# Fitting a nanobody to a SLAP domain-containing protein

A surface that mixes oily and charged side chains poses a chemical problem. Covering nonpolar groups is generally favorable, but covering a polar group costs it its water, and the binder must supply a partner in return. Our site, on a SLAP domain-containing protein from Virgibacillus, is such a surface, with tryptophans close to hydroxyl groups and charges of both signs.

The target sequence is: MQKLKFHPAWERTLSAKDRTQIESIFQDSKLSSEEQIQFTPVWQATNYKKELLITVLIHNTGKTAFTFDNQKMAYTQNGETIAESTFTLPVSIHEQTSMPWTFIFPTGSFSKKETYHSGTLAMKDF

The starting nanobody (VHH) is: QVQLQESGGGLVQPGGSLRLSCAASGTLDDANILGWYRQAPGKERELVASIRVGDRTNYAESVEGRFTISRDNVKNTLYLQMNSLKPEDTAMYYCRDFLKDSWGQGTQVTVSS

In silico complex, binder last:
Amino acid sequence: MQKLKFHPAWERTLSAKDRTQIESIFQDSKLSSEEQIQFTPVWQATNYKKELLITVLIHNTGKTAFTFDNQKMAYTQNGETIAESTFTLPVSIHEQTSMPWTFIFPTGSFSKKETYHSGTLAMKDF
Amino acid sequence: QVQLQESGGGLVQPGGSLRLSCAASGTLDDANILGWYRQAPGKERELVASIRVGDRTNYAESVEGRFTISRDNVKNTLYLQMNSLKPEDTAMYYCRDFLKDSWGQGTQVTVSS
Repeated sequence: MQKLKFHPAWERTLSAKDRTQIESIFQDSKLSSEEQIQFTPVWQATNYKKELLITVLIHNTGKTAFTFDNQKMAYTQNGETIAESTFTLPVSIHEQTSMPWTFIFPTGSFSKKETYHSGTLAMKDF
Repeated sequence: QVQLQESGGGLVQPGGSLRLSCAASGTLDDANILGWYRQAPGKERELVASIRVGDRTNYAESVEGRFTISRDNVKNTLYLQMNSLKPEDTAMYYCRDFLKDSWGQGTQVTVSS
């Protein structure tokens, strides 16, 4: 059964409101058996440096842990890729475990095309 | 690599206000989760307030409504505005970067008549 787990820094600092929102998003996530790693949107923002801040639930629906190690990621809105970058996470995502995480796309890693709706995060080349 | 330095502590009467600052020497924007801890004499450190990416905040119940955490990304500085101070707020206050596990050296706040 899929479980929701938080990195310790999130666990210590997450407000009750934000925790409830993430738990609700987790409960409502519709997960496919076709992909080991899937993403559900949680929050999107930009900072003053025009970096794109994408918070998602990372779902590992497989039977083995997964490690992001120089993993290429793309963020797509309305069928158009608007940001790409590579990421290495300091933790693995255990089997049948979902965990929230924020991916920060640096300035210059994307075309400047924004919408008022959330997009879709995906891994590239696996 | 981030070095953190607190300032703005001092002696204040009950009901007064102080604003603490935490200056970062590194790239503060890479730290998604920042916060303030305090430690009173003979007590354990407790989380007072935190701020995360997207300026989402969290407060200890004992300070909610009285303290406000904020940051200024241009000045690379984290703030704690403390209003309606009480004697029980007397403590050494530390800023922290949770992901880099970095701490400041602390600034003393003393609330006494």

All structures here are computed, and every change in binding is a prediction rather than a measurement. Numbering is sequential along each chain and follows no antibody scheme.

At the start, the binder's CDR2 loop reaches the target's helical residues Trp10, Thr13 and Asp18 and its strand residues Trp43, Leu53 and Thr102. CDR3 lies against the target's Ala9, Arg12 and Thr13, CDR1 meets Ala9, Trp10, Thr13 and Lys49, and the framework touches Tyr48. Every change below is made in the binder, on the best design so far, and is judged against that design.

## 1. Arg52 to Glu, Arg56 to Pro, Asn58 to Asp

The predicted change in binding is a large decrease, and the variant cannot be placed reliably on the target. In the starting CDR2, Arg52 and Asn58 hydrogen-bond to the target's Thr13, while Arg56 forms a salt bridge with its Asp18. Removing two positive charges and adding two negative ones near that aspartate is plausibly unfavorable, though the three effects cannot be separated.

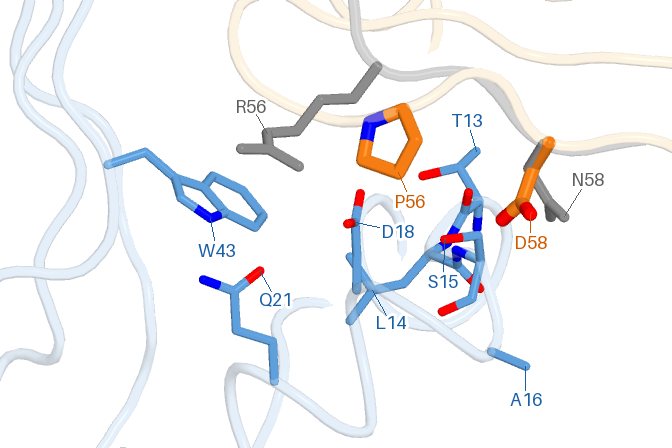
Asn58 to Asp and Arg56 to Pro, overlaid on the earlier pose near the target's Thr13, Ser15, Asp18 and Trp43, with old side chains gray, new ones orange and target residues blue. These views use one predicted model apiece and draw its polar contacts as dashes; the description keeps to bonds found in a majority of the models.

## 2. Thr57 to Ser

Predicted affinity decreases, and the binding position becomes uncertain. Thr57 of CDR2 only grazes the target's Ser15, so contacts do not explain the loss. Its branched side chain may help hold the loop's shape.

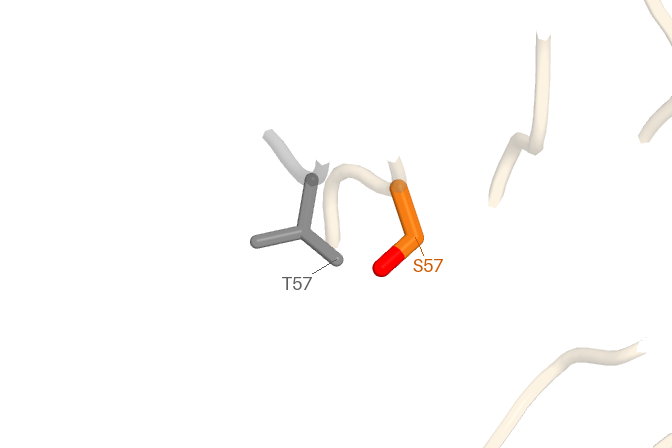
Thr57 to Ser, with no target residue near enough to draw.

## 3. Arg56 to Leu

This change is predicted to make the binder far less potent, and no dependable pose emerges. Arg56 both pairs with the target's Asp18 and lies against its Trp43. Leucine offers nonpolar surface but no charge, and since it is the only change, we can infer that arginine's charge and reach matter here.

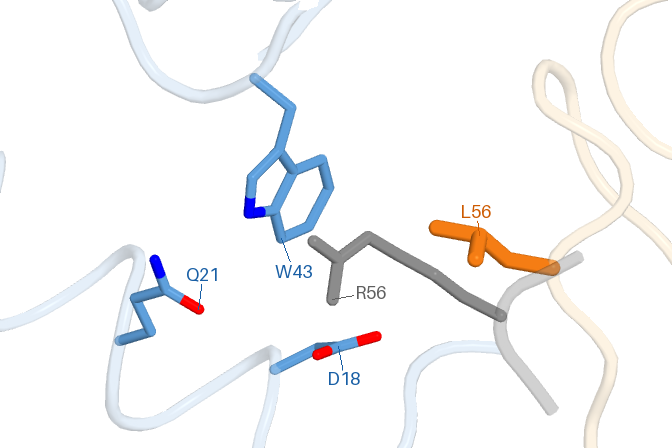
Arg56 to Leu beside the target's Asp18, Gln21 and Trp43.

## 4. Arg52 to Met

One would expect this variant to bind much more tightly. Arg52 rests on the target's Trp10 and hydrogen-bonds to Thr13. Methionine gives up that bond, keeps Trp10 and adds Leu14. Elsewhere, the binder's Asp30 gains contact with the target's Leu53, and Asn58 stops packing on Thr13.

Between a tryptophan and a leucine, a flexible nonpolar chain probably fits without the cost of burying a charge. Met52 is carried forward.

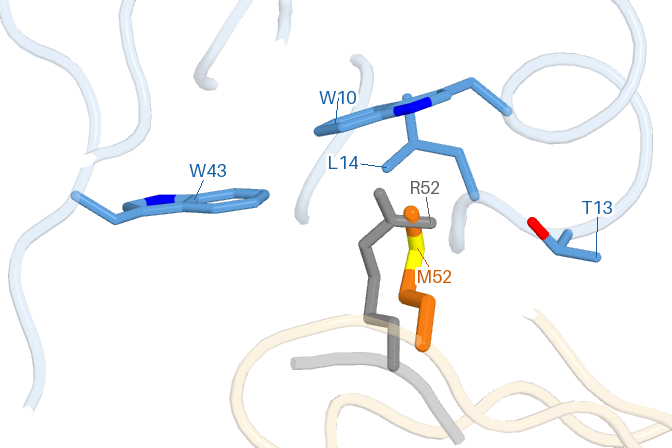
Arg52 to Met among the target's Trp10, Thr13, Leu14 and Trp43.

## 5. Ser50 to Asn, Arg56 to Gln, Leu99 to Trp

This is likely a far poorer binder, and its modelled placement is unreliable. Ser50 of CDR2 normally hydrogen-bonds to the backbone of the target's Thr13, and Leu99 of CDR3 touches its Ala9. Both become larger, while neutral glutamine cannot make the salt bridge to the target's Asp18. Losing Arg56 could be enough by itself, so we learn little about the other two.

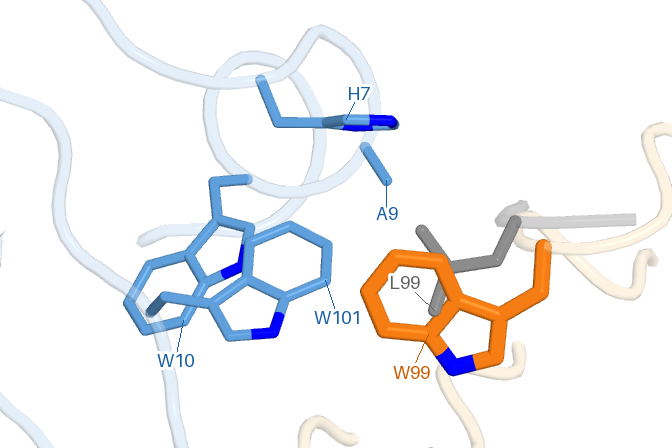
Leu99 to Trp, overlaid on the earlier pose near the target's His7, Ala9, Trp10 and Trp101.

## 6. Phe98 to Glu, Leu99 to Met

The variant's predicted affinity increases. In CDR3, Phe98 lies against the target's Ala9, Arg12 and Thr13. Glutamate keeps Ala9 and Thr13 and engages Arg12 through both a salt bridge and a backbone hydrogen bond. Met99 extends leucine's contact with Ala9 to the target's His7 and Trp101, and the binder's Arg96 now packs against Arg12.

Charge pairing and wider packing are both plausible contributors, and neither is tested alone. Both changes stay.

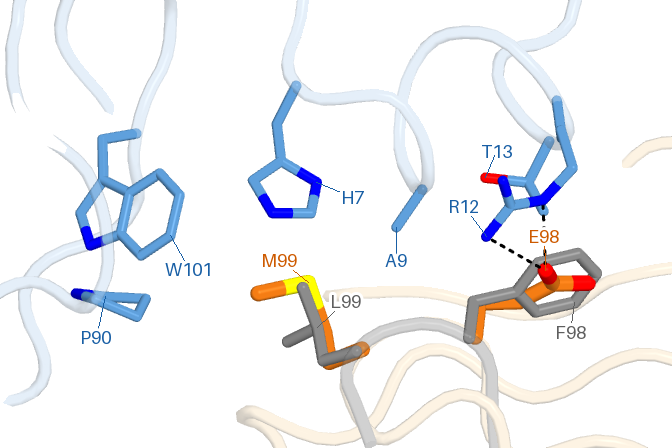
Phe98 to Glu and Leu99 to Met with the target's His7, Ala9, Arg12, Thr13 and Trp101.

## 7. Asn58 to His

The computed effect on binding is a decrease. Like asparagine, histidine hydrogen-bonds to the backbone of the target's Thr13 and touches Ser15. The binder's Asp30 even loses its unfavorable proximity to the target's Glu51. These contacts do not account for the result.

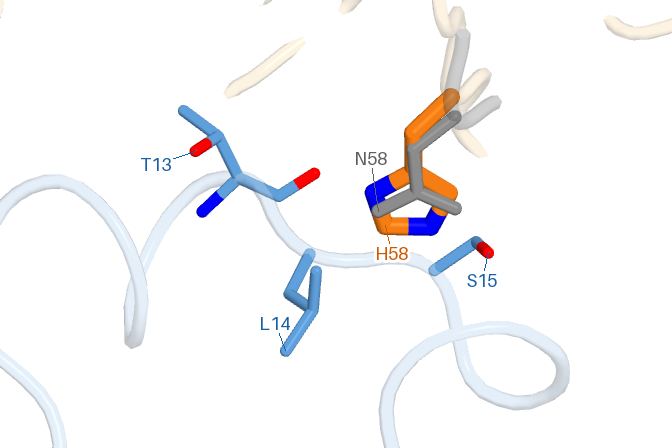
Asn58 to His beside the target's Thr13, Leu14 and Ser15.

## 8. Ser50 to Tyr

Modelled affinity falls sharply. Tyrosine packs against the target's Arg12 and Thr13 but loses serine's hydrogen bond to the Thr13 backbone. The binder's Met52 gains contact with Thr13, while its Arg96 no longer packs on Arg12. The position seems to need a small hydroxyl group close to the target's main chain, which a bulky ring cannot deliver.

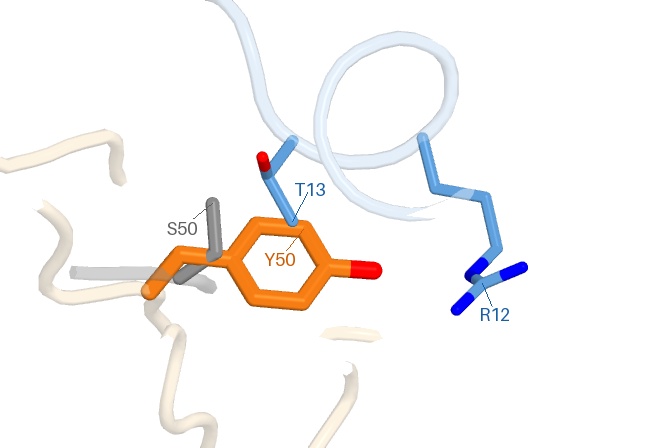
Ser50 to Tyr against the target's Arg12 and Thr13.

## 9. Ser50 to Thr, Arg56 to Val, Glu98 to Trp

Together these changes are predicted to leave the binder much less potent, with no well-defined complex. Valine and tryptophan cannot form the salt bridges to the target's Asp18 and Arg12, which probably explains much of the loss. Threonine retains a hydroxyl, but its own effect is hidden by the other changes.

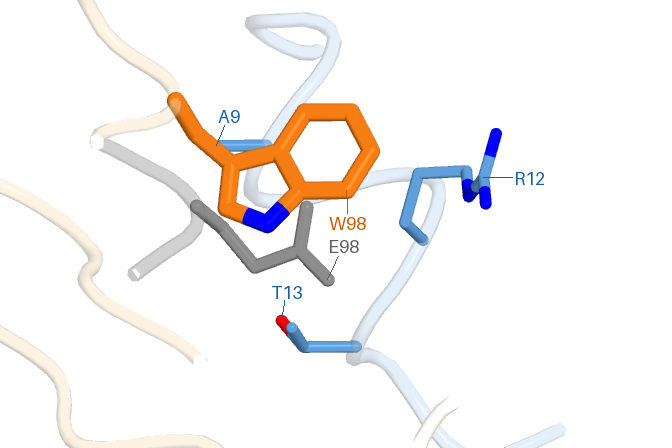
Glu98 to Trp near the target's Ala9, Arg12 and Thr13.

## 10. Asp30 to Ile, Ile33 to Thr

We would expect much weaker binding from this CDR1 variant. Asp30, although close to the target's negative Glu51, hydrogen-bonds to its Asn47 and packs there and on Leu53. Isoleucine finds no lasting contact. Ile33 covers the target's Ala9 and Thr13, whereas the smaller threonine keeps only Thr13. Either loss could contribute.

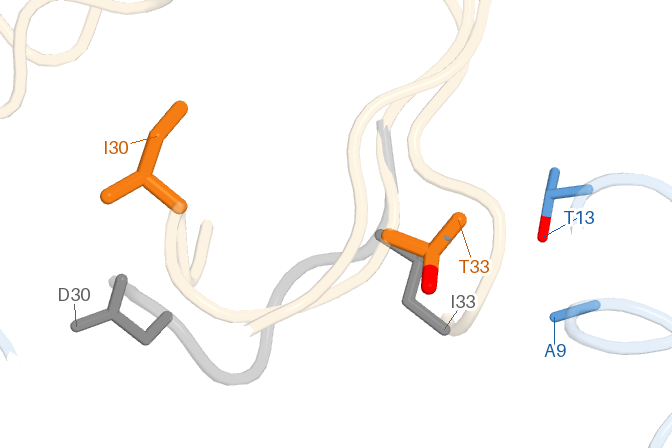
Asp30 to Ile and Ile33 to Thr, with the old binder overlaid on the new pose and the target's Ala9 and Thr13 drawn.

## 11. Asn58 to Val

The prediction is a far poorer binder. Valine still touches the target's Ser15, but its side chain cannot hydrogen-bond to the Thr13 backbone, and the binder's Ser50 loses its bond there too. New packing appears, from the binder's Ala31 to the target's Ile104 and from its Val53 to the target's Trp43, but apparently cannot repay the lost backbone bonds.

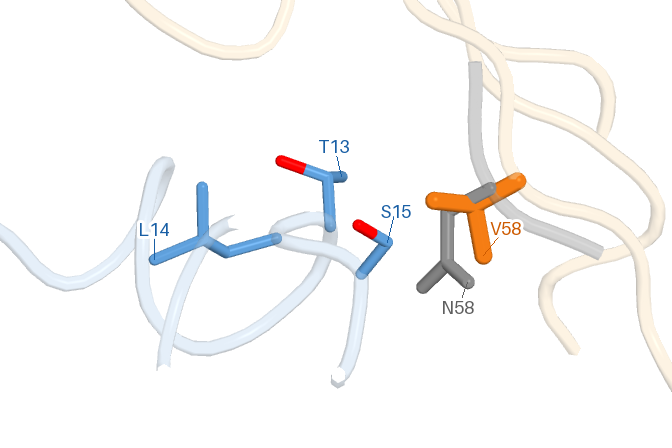
Asn58 to Val beside the target's Thr13, Leu14 and Ser15.

## 12. Ser50 to Asn, Val53 to Phe, Arg96 to Ser

The variant's computed affinity drops steeply, and its pose is left in doubt. Val53 of CDR2 sits against the target's Leu53 and Thr102, where phenylalanine may be too large. Asparagine may disturb the bond from position 50 to the target's Thr13. Serine at 96 removes a positive charge near the target's Arg12, but any benefit is masked.

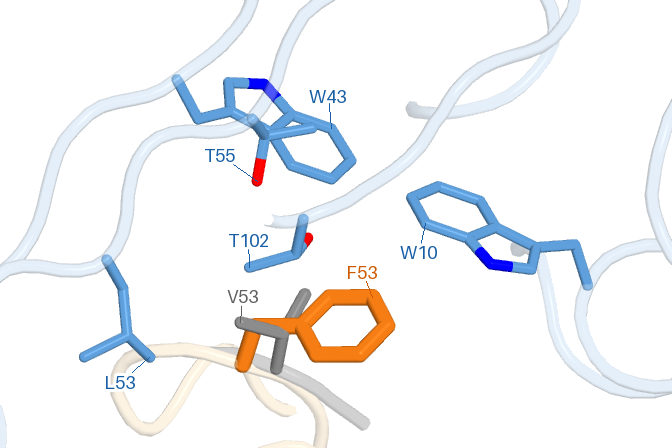
Val53 to Phe among the target's Trp10, Trp43, Leu53, Thr55 and Thr102.

## 13. Asn58 to Lys

Predicted binding is essentially unchanged. Lysine hydrogen-bonds to the target's backbone at Arg12 instead of Thr13, and packs on Thr13 and Ser15. One backbone bond seems able to replace another, although histidine shows that such a bond is no guarantee. Asn58 remains.

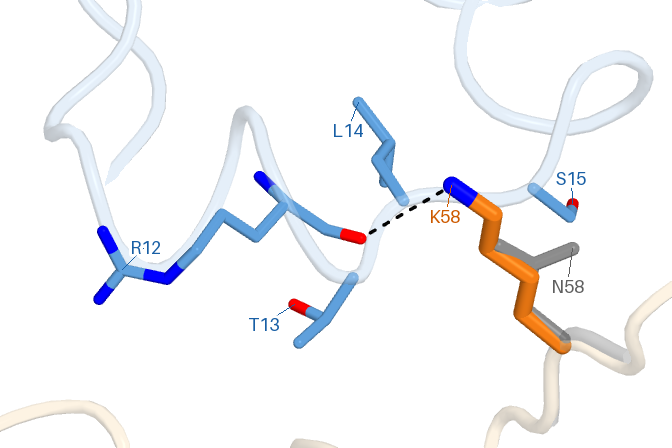
Asn58 to Lys along the target's Arg12, Thr13, Leu14 and Ser15.

## 14. Asp30 to Tyr, Val53 to Ser

Affinity is predicted to decrease. Tyr30 lies against the target's Pro90 and Trp101, in place of aspartate's contacts with Asn47 and Leu53. Ser53 trades valine's packing on the target's Leu53 and Thr102 for a hydrogen bond to Thr102. Both changes withdraw contact from the target's Leu53, which may outweigh what they add.

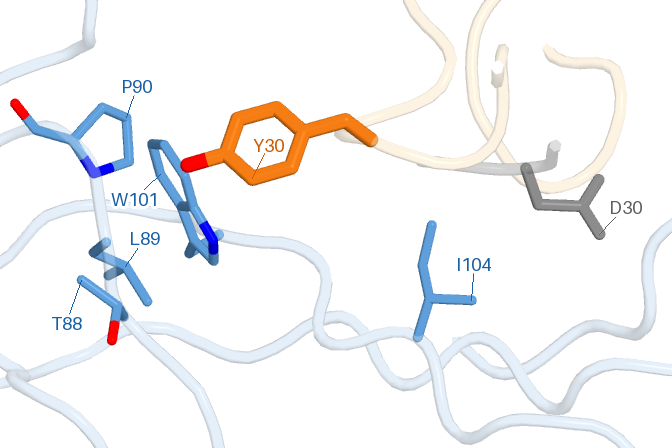
Asp30 to Tyr, with the old binder overlaid on the new pose near the target's Pro90, Trp101 and Ile104.

## 15. Arg56 to Phe, Arg96 to Lys

The model makes this a much less potent binder. Phenylalanine preserves the packing on the target's Trp43 but loses the salt bridge to Asp18. Lys96 still holds a positive charge near the target's Arg12 and no longer packs against it. The changes are not separated, but the result agrees with the leucine variant in suggesting that position 56 needs more than nonpolar surface.

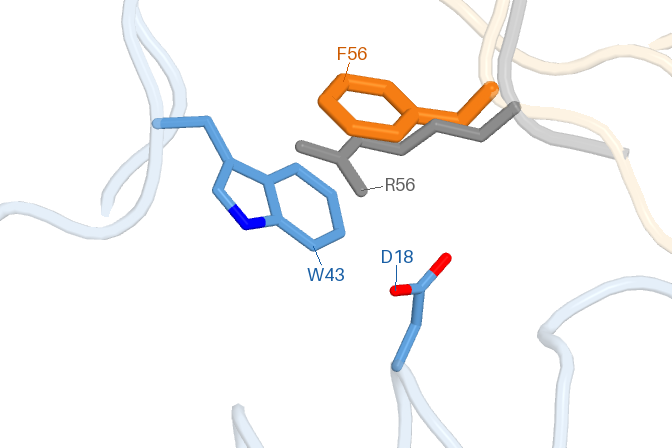
Arg56 to Phe with the target's Asp18 and Trp43.

## 16. Asn32 to Gln, Gly54 to Ile, Met99 to Phe

One would expect tighter binding here. In CDR1, Asn32 has no persistent contact, whereas the longer glutamine reaches the target's Trp101 and hydrogen-bonds to the Thr102 backbone. In CDR2, Gly54 only brushes the target's Leu53, whereas isoleucine covers Trp43, Gln44, Ala45, Leu53 and Thr102. Phe99 keeps methionine's contacts and adds the target's Trp10.

The binder's Asp29 also gains a salt bridge to the target's Lys49, its Leu47 meets Thr13 and its Met52 meets Trp43, while Asp30 leaves its former neighbors. Filling unused space probably explains the gain, though no single change can claim it. All three are kept.

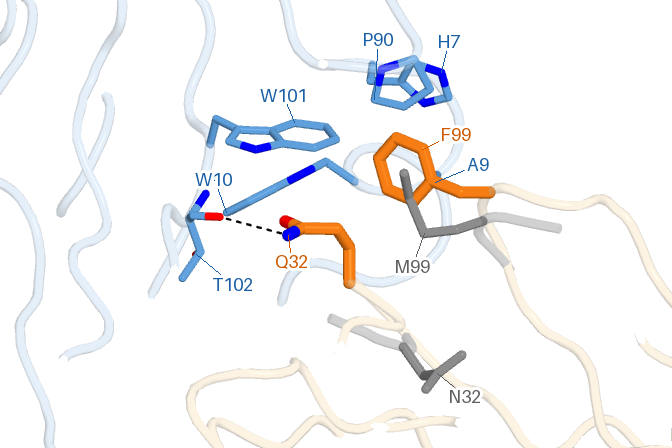
Met99 to Phe and Asn32 to Gln around the target's His7, Ala9, Trp10, Trp101 and Thr102.

## 17. Asp30 to Ser, Ile33 to Thr, Arg96 to Glu

This is likely a poorer binder, according to the model. Glu96 turns a like-charge encounter with the target's Arg12 into a salt bridge, and position 30 only skims the target's Ile104 either way. Thr33 gains a hydrogen bond to the target's Thr13 but loses isoleucine's packing on Trp10. That loss may be responsible, since both Thr33 variants fare worse, but neither isolates it. None of these changes is kept.

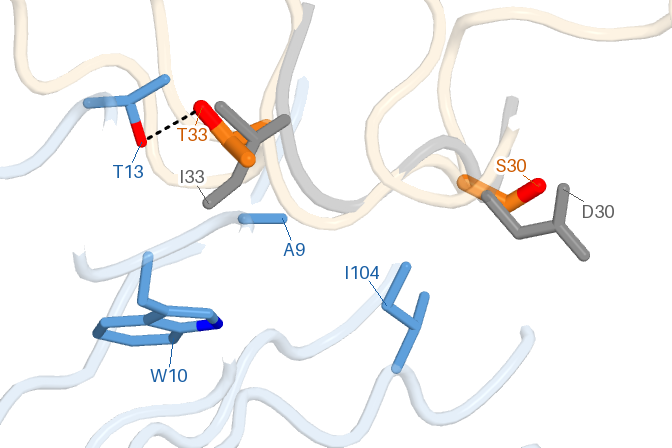
Ile33 to Thr and Asp30 to Ser near the target's Ala9, Trp10, Thr13 and Ile104.

## What this target wants from a binder

The best design overall is variant 16, which differs from the start by Gln32, Met52, Ile54, Glu98 and Phe99. It is predicted to bind far better than the starting nanobody, with a confidently modelled interface.

Its sequence is: QVQLQESGGGLVQPGGSLRLSCAASGTLDDAQILGWYRQAPGKERELVASIMVIDRTNYAESVEGRFTISRDNVKNTLYLQMNSLKPEDTAMYYCRDEFKDSWGQGTQVTVSS

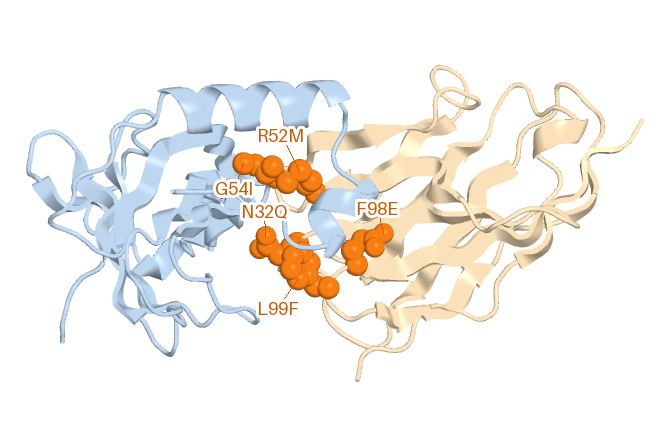
The final complex, with the target pale blue, the binder pale orange and side chains that differ from the start as orange spheres.

The predictions favor nonpolar side chains over the target's tryptophans and neighboring strands. The clearest case is the binder's Met52, which ends up against Trp10 and Trp43. Ile33, Val53, Ile54 and Phe99 extend this cover, although their evidence comes only from combined changes.

They also favor specific polar partners. The binder's Arg56 pairs with the target's Asp18, and every variant that replaces it fares far worse. A small Ser50 and a hydrogen-bonding Asn58, or equally lysine, hold the target's backbone around Thr13. With less direct support, Glu98 suits the target's Arg12 and Gln32 its Thr102 backbone.

The predictions argue against losing Arg56, adding bulk at 50, placing valine or histidine at 58, trimming Thr57 to serine, or putting a charge at 52. Small polar residues at 33 and 53 also look unpromising, because a new hydrogen bond may not repay the nonpolar packing it replaces.